An antibody Fv and its variants against a bacterial glyoxalase family protein

The starting design was an antibody Fv, with its heavy chain (HC) set mainly against a helical face of the target and its light chain (LC) over the neighboring loops and strand. The target was a bacterial glyoxalase/bleomycin resistance protein/dioxygenase. Every structure here was computed, and every effect rests on a predicted interface score rather than a measurement.

Target: MIDQCSLHVTDLERSRSFYDAALGRLGIPTGRPERSGVHWAREGGEAFSINAVRPGHNGRQVREAHLAFVARSRPAVDAFHAAALRAGGRNDREPGLRPEYHPNYYAALVLDPDGHRIEAVCHVPD

Starting design: VH: EVQLVQSGAEVKKPGSSVKVSCKASGGSFTKSGYSWVRQAPGQGLEWMGGILPILDEVNYAQKFQGRVTITADESTSTAYMELSSLRSEDTAVYYCARLLGYEVGYPASWGQGTLVTVSS VL: NFMLTQPHSVSESPGKTVTISCTRSSGSIERDYVYWYQQRPGSAPTTVIYRYDKRPSGVPDRFSGSIDSSSNSASLTISGLKTEDEADYYCQSQQSSSNHAVFGGGTKLTVL

The predicted pose of the binder on its target:
Amino acid sequence: MIDQCSLHVTDLERSRSFYDAALGRLGIPTGRPERSGVHWAREGGEAFSINAVRPGHNGRQVREAHLAFVARSRPAVDAFHAAALRAGGRNDREPGLRPEYHPNYYAALVLDPDGHRIEAVCHVPD
Amino acid sequence: EVQLVQSGAEVKKPGSSVKVSCKASGGSFTKSGYSWVRQAPGQGLEWMGGILPILDEVNYAQKFQGRVTITADESTSTAYMELSSLRSEDTAVYYCARLLGYEVGYPASWGQGTLVTVSS
Amino acid sequence: NFMLTQPHSVSESPGKTVTISCTRSSGSIERDYVYWYQQRPGSAPTTVIYRYDKRPSGVPDRFSGSIDSSSNSASLTISGLKTEDEADYYCQSQQSSSNHAVFGGGTKLTVL
């Protein structure tokens, strides 16, 4: 469905460290530098990247983004949340069931260093 | 409803070490992080460090780096803090605290405290 | 690399309102959540406010928290003071770059 997604960040190395730590717990390899940003990809073709906001541009950032990454297990959601908080994220929602979506929707949410809402979600029964 | 029960008071000589235990009951041990905070007589709260069992990762305050060791034993749901090379200024009540999830900034529940007295 | 500064003591009469300040020395107060703890004499601390302004279950609604970005500070406000509110109060935040907890020096509240 989505081939790739990109976000602009105010501090590339800070955000790279955050996403390496958080996405690594979902089995996503360490990000690769490309041009003015960093790229993460999982086997299957989905890709995520961050790029630095241009110097001197008080620029149009997305004020609040919400991206959800698929986790393969509930412990991976827990580890994602712990690693993200350790790497400079802020808590948005603790790991837990969201039965308002469906009975097995298990997710955690954090804010990245720029305030983007980043989610890990597992859809399988434990 | 997680309860934290710490080991009993200890009297130690300068230069020795102390190891304080903190047993968690109720709830899942790996669904939380654990912090250690001390309080010298008449003084404020001082964060010493913490552990995230889900990641098997520890973090220490700079002041205690090299003297403090924090560990966890998942099979007994127990966190430990060991402080070495004790001095008289290490006399304090030592608290363990269970975090709300993994948020190091939020000790959600606290143990009863363990008084450690260092005297010659 | 920041400190949290609290007044050493405050006092106020029963039924009145008191506010305890917590000023962050560097970086924005908006960057890292602030938490408040109550410690009665001889007891372990208990959480009265988390994530700036939220109350744990069982904490009376006369306890409230706020922040003020212009003074780079957080505040704990206790209205309708009771003698049982006499305690030490600590603010705490997180240095997110190192994942360290940072405590304020504490404020002794006397209810006269």

Numbering runs sequentially along each chain, not by an antibody scheme. In the HC, Leu55 lay against target Ala79, Ala82, Ala83 and Arg25, with HC Leu52, Ile54 and Tyr102 along the same helix. Around this patch, HC Lys31 formed a salt bridge with target Asp78, as did HC Glu57 with target Arg25 and Arg86. LC Glu30 and Tyr33 met the target strand at Arg90 and Asn91, and LC Arg51 paired with target Glu94.

The first design carried LC R31L and was predicted to bind far more weakly than the start. LC Arg31 had sat near target Arg14, so removing its charge might have relieved a repulsion. Yet the variant could not be placed reliably, and the old contacts do not explain the loss.

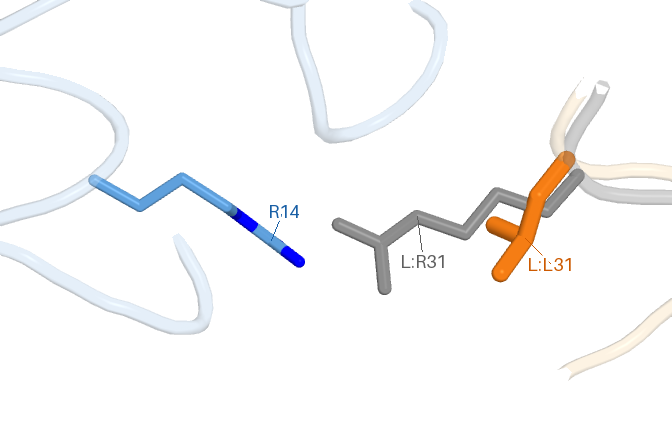
LC R31L near target Arg14, overlaid on the starting pose, with the old side chain gray, the new one orange and target residues blue. Dashes in these pictures mark polar contacts in a single prediction; some don't hold up in repeat predictions, and the text doesn't count them.

With HC L55K + HC Y102L, predicted affinity fell sharply. No dependable pose emerged. Lysine brought a charge to the target's alanine patch, while leucine replaced a ring that had rested on target Asp78 and Ala82. Either could have been costly.

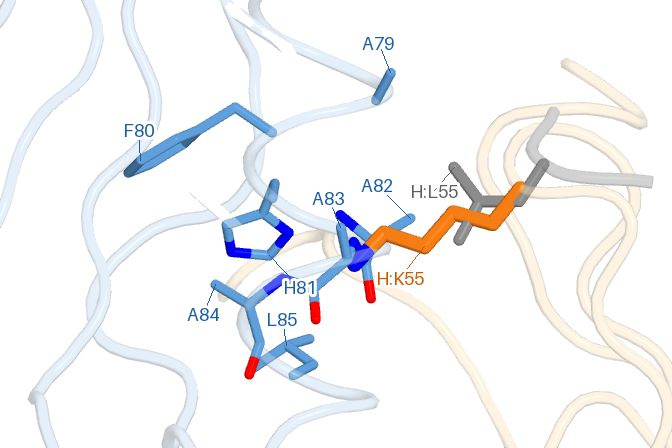
HC L55K overlaid on the starting pose, beside target residues Ala79 through Leu85.

Next came HC P107I + LC N99A, which was predicted to bind more tightly. Neither residue at HC 107 made steady target contact, and LC Ala99 leaned on target Arg86 as the asparagine had. Elsewhere, the HC Val58 backbone gained a hydrogen bond to that arginine. The loops may have settled differently, though neither mutation can be credited alone. This design became the current lead.

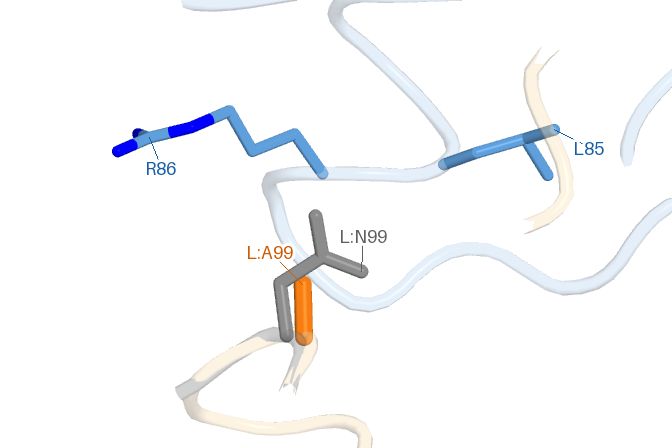
LC N99A with target Leu85 and Arg86.

On that background, HC K31L was predicted to diminish binding greatly. The lysine had paired with target Asp78 and hydrogen-bonded to target Tyr106. Leucine can do neither, so although its placement was uncertain, the result suggests that a polar anchor had been lost.

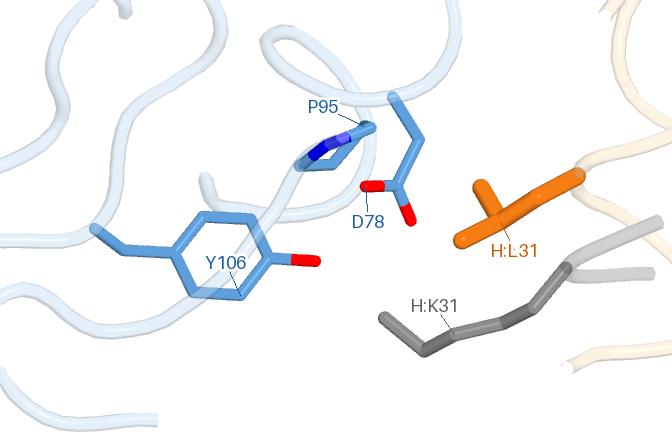
HC K31L with target Asp78, Pro95 and Tyr106.

HC L55G + LC E30K was far inferior by the score, and its binding geometry was unresolved. Glycine removed the side chain covering the target's alanines. LC Glu30 had bonded to target Arg90 through its backbone, which lysine could also do, but a positive charge there may have been unwelcome.

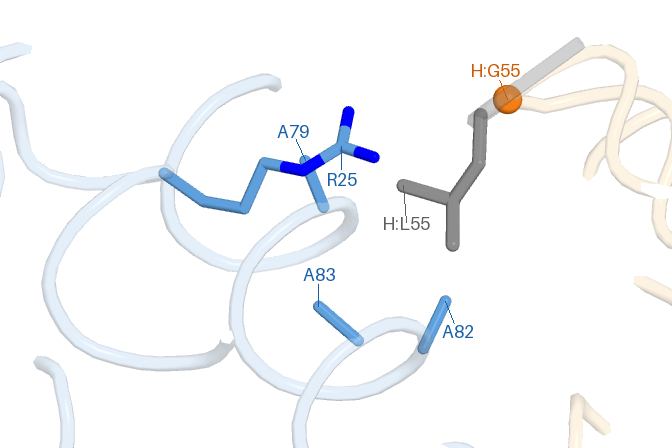
HC L55G with target Arg25, Ala79, Ala82 and Ala83.

For HC L55Q + LC R51K, the modelled interaction got much weaker. With no trustworthy pose, the reasons are inferred: glutamine is polar for an alanine patch, and lysine keeps arginine's charge but may lack the reach to pair with target Glu94.

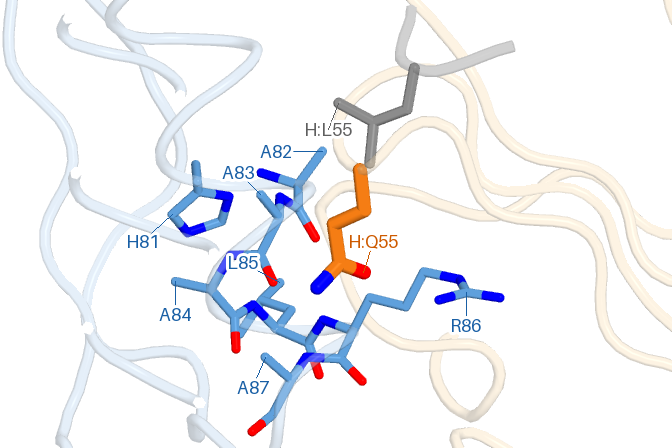
HC L55Q overlaid on the current lead's pose, beside target residues His81 through Ala87.

The design with HC E57Y + HC Y102I was predicted to bind much more weakly. It gave up the acid bridging target Arg25 and Arg86, along with the ring against target Asp78 and Ala82. Either loss could have mattered, and the new contacts could not be assigned.

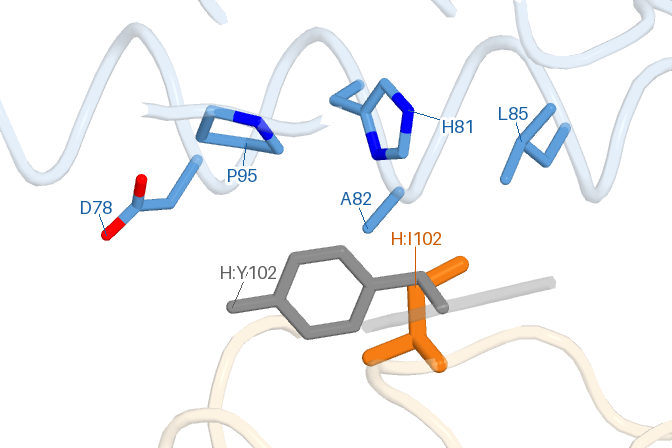
HC Y102I with target Asp78, His81, Ala82, Leu85 and Pro95.

With LC E30N + LC R31Q, predicted affinity fell. LC Asn30 kept the backbone hydrogen bond to target Arg90, LC Gln31 grazed the same residue, and HC Tyr102 gained contact with target His81. These contacts offer no clear cause, but once again a design without the like charge near target Arg14 fared worse.

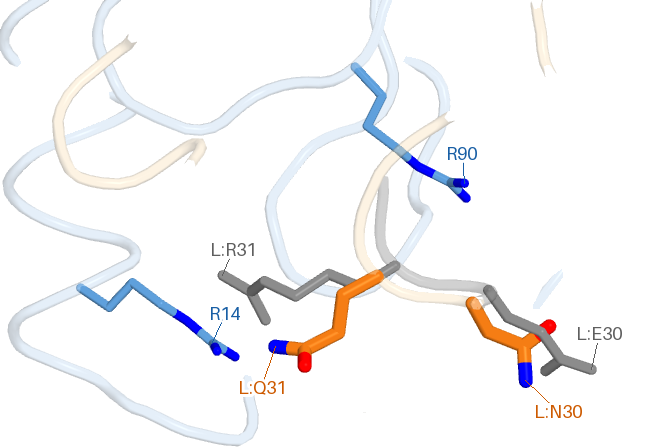
LC E30N + LC R31Q with target Arg14 and Arg90.

HC Y102L + LC Y52H proved greatly inferior by the score and yielded no reliable pose. LC Tyr52 had only brushed target Arg90, whereas HC Tyr102 had lain against the helix. That makes the HC ring the likelier cause, though it was never changed alone.

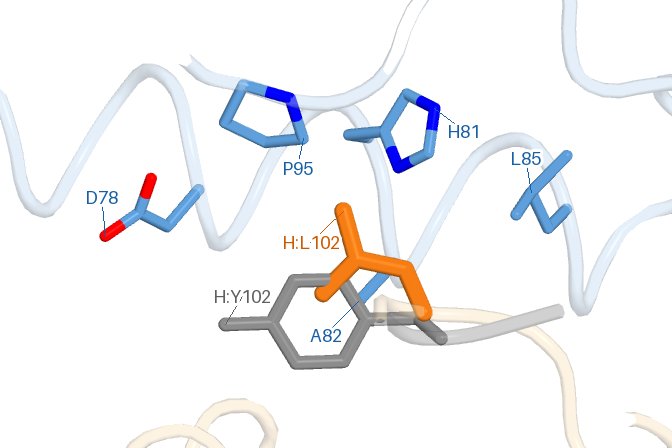
HC Y102L with target Asp78, His81, Ala82, Leu85 and Pro95.

HC L52I + HC L55M was predicted to diminish binding severely, leaving the orientation in doubt. HC Leu52 had rested against target Arg86, and HC Leu55 on the alanine patch. Both replacements were hydrophobic, which suggests that shape mattered at one or both positions.

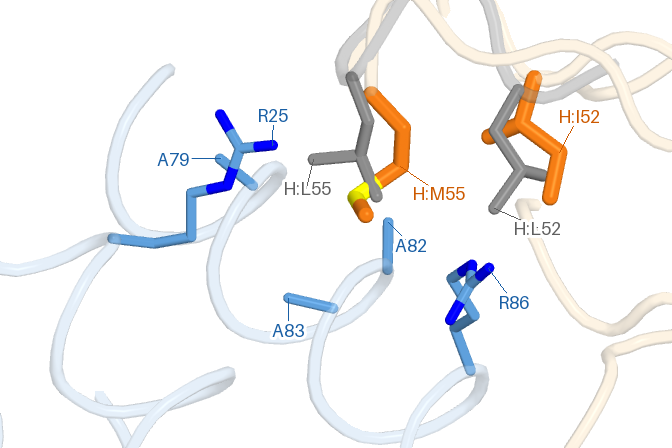
HC L52I + HC L55M with target Arg25, Ala79, Ala82, Ala83 and Arg86.

With LC Q94R + LC A99N, predicted affinity rose. LC Gln94 had scarcely reached target Leu85 and Gly89, but arginine hydrogen-bonded to the backbone of target Leu85, Gly88 and Gly89. A helix end exposes carbonyl oxygens, which plausibly suit a long, positive donor. The restored LC Asn99 still touched target Arg86, while the HC Val58 backbone bond disappeared. Arginine offers the clearer explanation, but its effect was not isolated. Both mutations entered the current lead, alongside HC P107I.

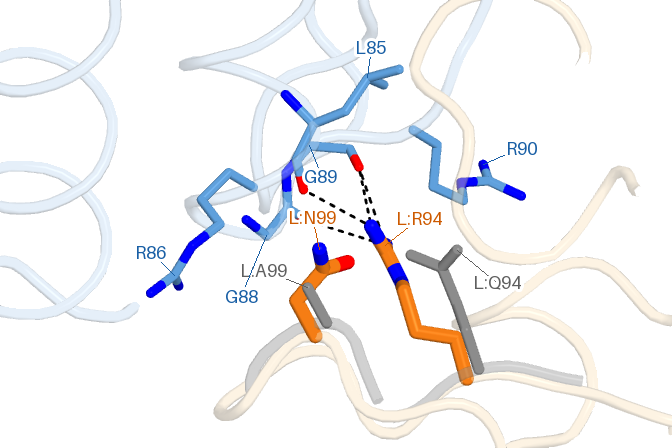
LC Q94R + LC A99N with target Leu85, Arg86, Gly88, Gly89 and Arg90.

Adding HC E57D was predicted to boost binding. Glutamate had bridged target Arg25 and Arg86, whereas aspartate paired only with Arg86 and also nestled against it. The shorter acid may have fitted that arginine well enough to outweigh losing the other. This design took over as the current lead.

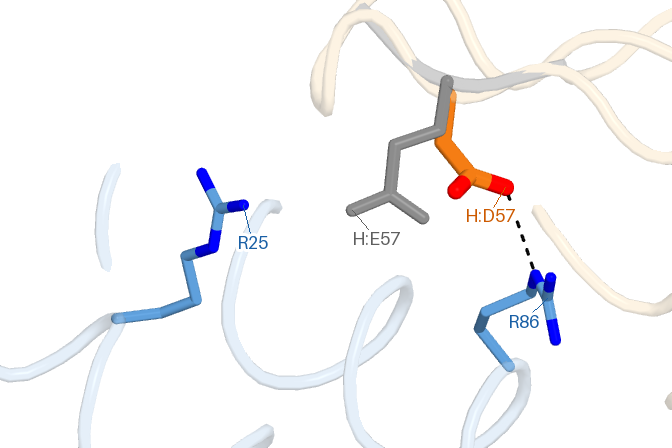
HC E57D with target Arg25 and Arg86.

HC L55D + LC N99E made the modelled interaction far weaker, with no credible placement. Aspartate would be costly to bury against the target's alanines. Glutamate at LC 99 might have paired with target Arg86, but HC Asp57 already did so, and the acids may have repelled each other.

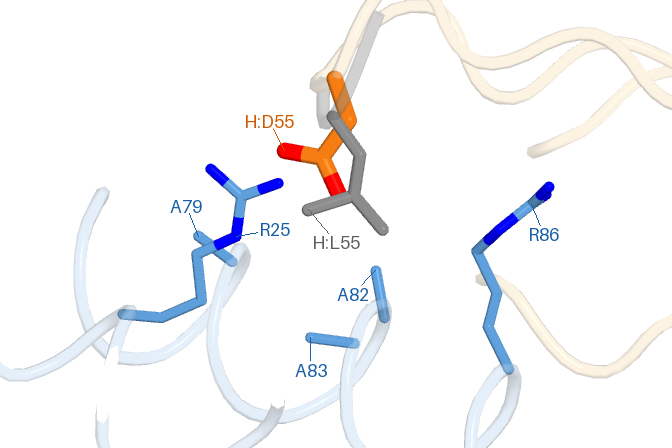
HC L55D with target Arg25, Ala79, Ala82, Ala83 and Arg86.

LC Y52Q left predicted affinity about the same. The tyrosine's faint contact with target Arg90 vanished, as did the LC Glu30 backbone bond, while LC Arg51 gained contact with target Asn91. This ring appeared dispensable, and the current lead was kept.

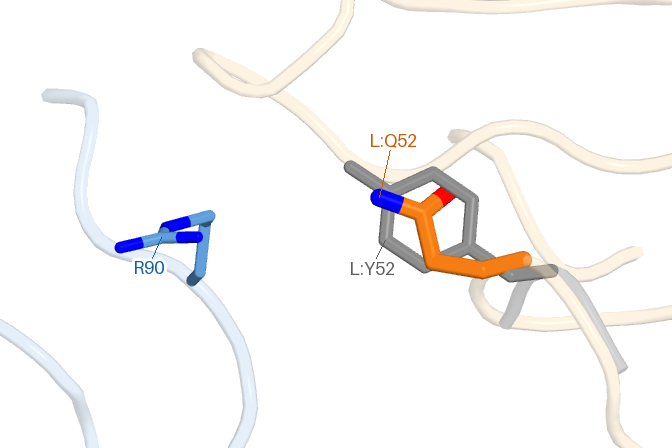
LC Y52Q with target Arg90.

HC V58A was roughly level by the score and was not carried forward. Neither valine nor alanine held a steady target contact. HC Asp57 lost its close packing with target Arg86 at no evident cost, so that packing alone probably did not explain the aspartate's advantage.

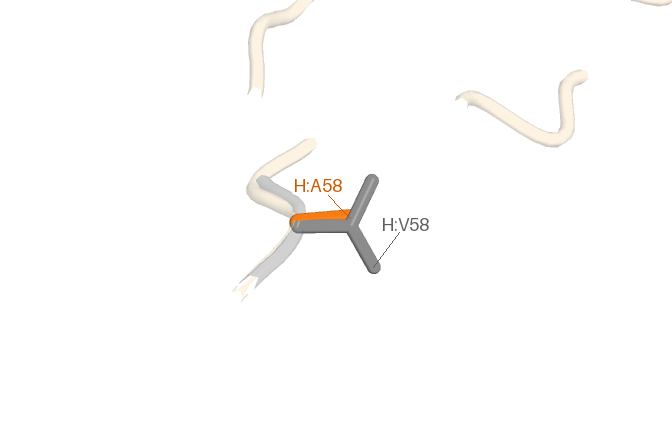
HC V58A, with no target residue near enough to be drawn.

LC R94Y + LC N99D was predicted to bind far more weakly. Tyrosine lost the hydrogen bonds to the target backbone and merely skimmed target Arg86. LC Asp99 gained a salt bridge to that arginine, which apparently could not compensate and may have crowded the site with negative charge.

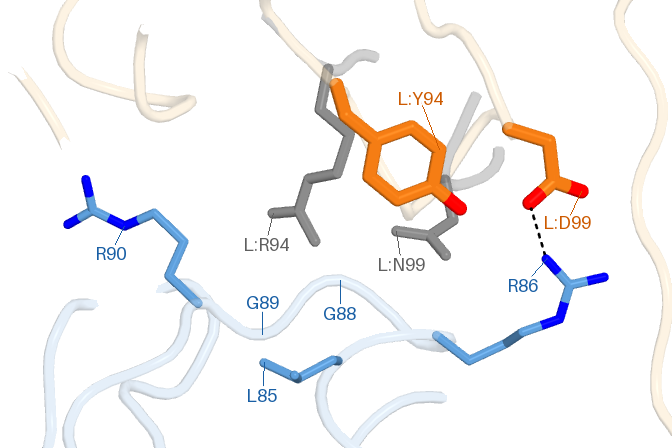
LC R94Y + LC N99D with target Leu85, Arg86, Gly88, Gly89 and Arg90.

With HC L55Y + LC Y52G, the modelled interaction got weaker. HC Tyr55 touched target Arg25 and Ala83 and bonded to the Ala83 backbone, but no longer covered Ala79 or Ala82. HC Leu52 and Asp57 lost their packing against target Arg86, LC Gly52 made no steady contact, and LC Glu30 lost its bond to target Arg90. The bulky ring may have displaced its neighbors, though the glycine could have contributed.

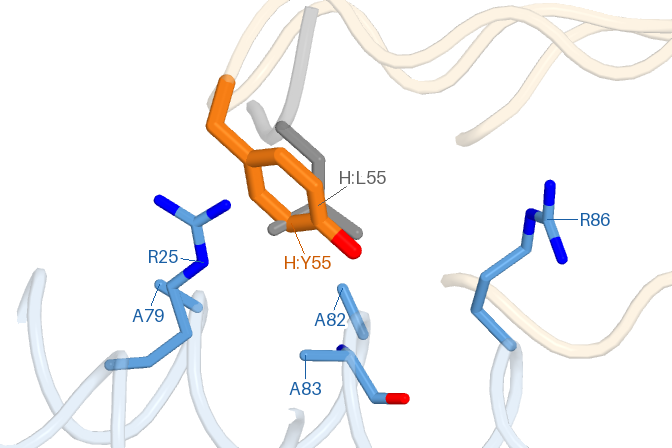
HC L55Y with target Arg25, Ala79, Ala82, Ala83 and Arg86.

The best design overall differed from the start by HC E57D + HC P107I + LC Q94R. It was predicted to bind far more tightly than the start, and its interface was modelled with confidence.

Best design: VH: EVQLVQSGAEVKKPGSSVKVSCKASGGSFTKSGYSWVRQAPGQGLEWMGGILPILDDVNYAQKFQGRVTITADESTSTAYMELSSLRSEDTAVYYCARLLGYEVGYIASWGQGTLVTVSS VL: NFMLTQPHSVSESPGKTVTISCTRSSGSIERDYVYWYQQRPGSAPTTVIYRYDKRPSGVPDRFSGSIDSSSNSASLTISGLKTEDEADYYCQSRQSSSNHAVFGGGTKLTVL

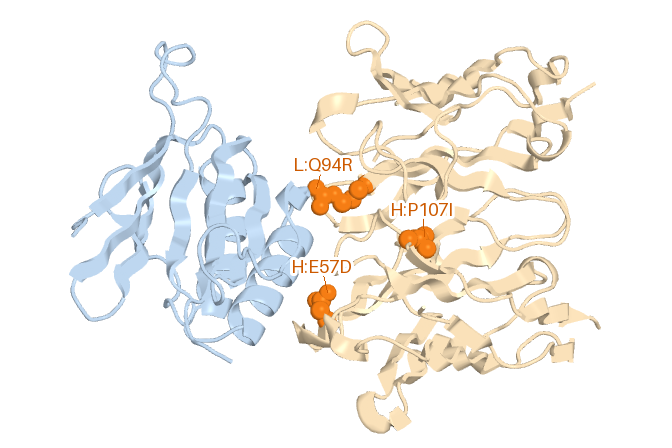
The whole complex, with the target pale blue, the binder pale orange and the side chains that differ from the start as orange spheres.

What did this target want from a binder? The predictions favored nonpolar cover over its alanine-rich helix, supplied by HC Leu55 together with HC Leu52, Ile54 and the ring of HC Tyr102. Around that patch they favored complementary charges: HC Lys31 for target Asp78, a short acid at HC 57 for target Arg86, and LC Arg51 for target Glu94. At the helix end they favored a long hydrogen-bond donor, LC Arg94, while LC Tyr33 and HC Glu103 held the adjoining strand in the model but were never varied.

Single mutations supported HC Lys31, HC Asp57 and, despite its like-charged neighbor, LC Arg31. The other preferences rested on paired mutations and are less certain. On that evidence, the predictions favored avoiding charged, polar, tiny or bulky residues at HC 55, aliphatic replacements for HC Tyr102, and extra acids at LC 99. LC 52 and HC 58 offered some room for change.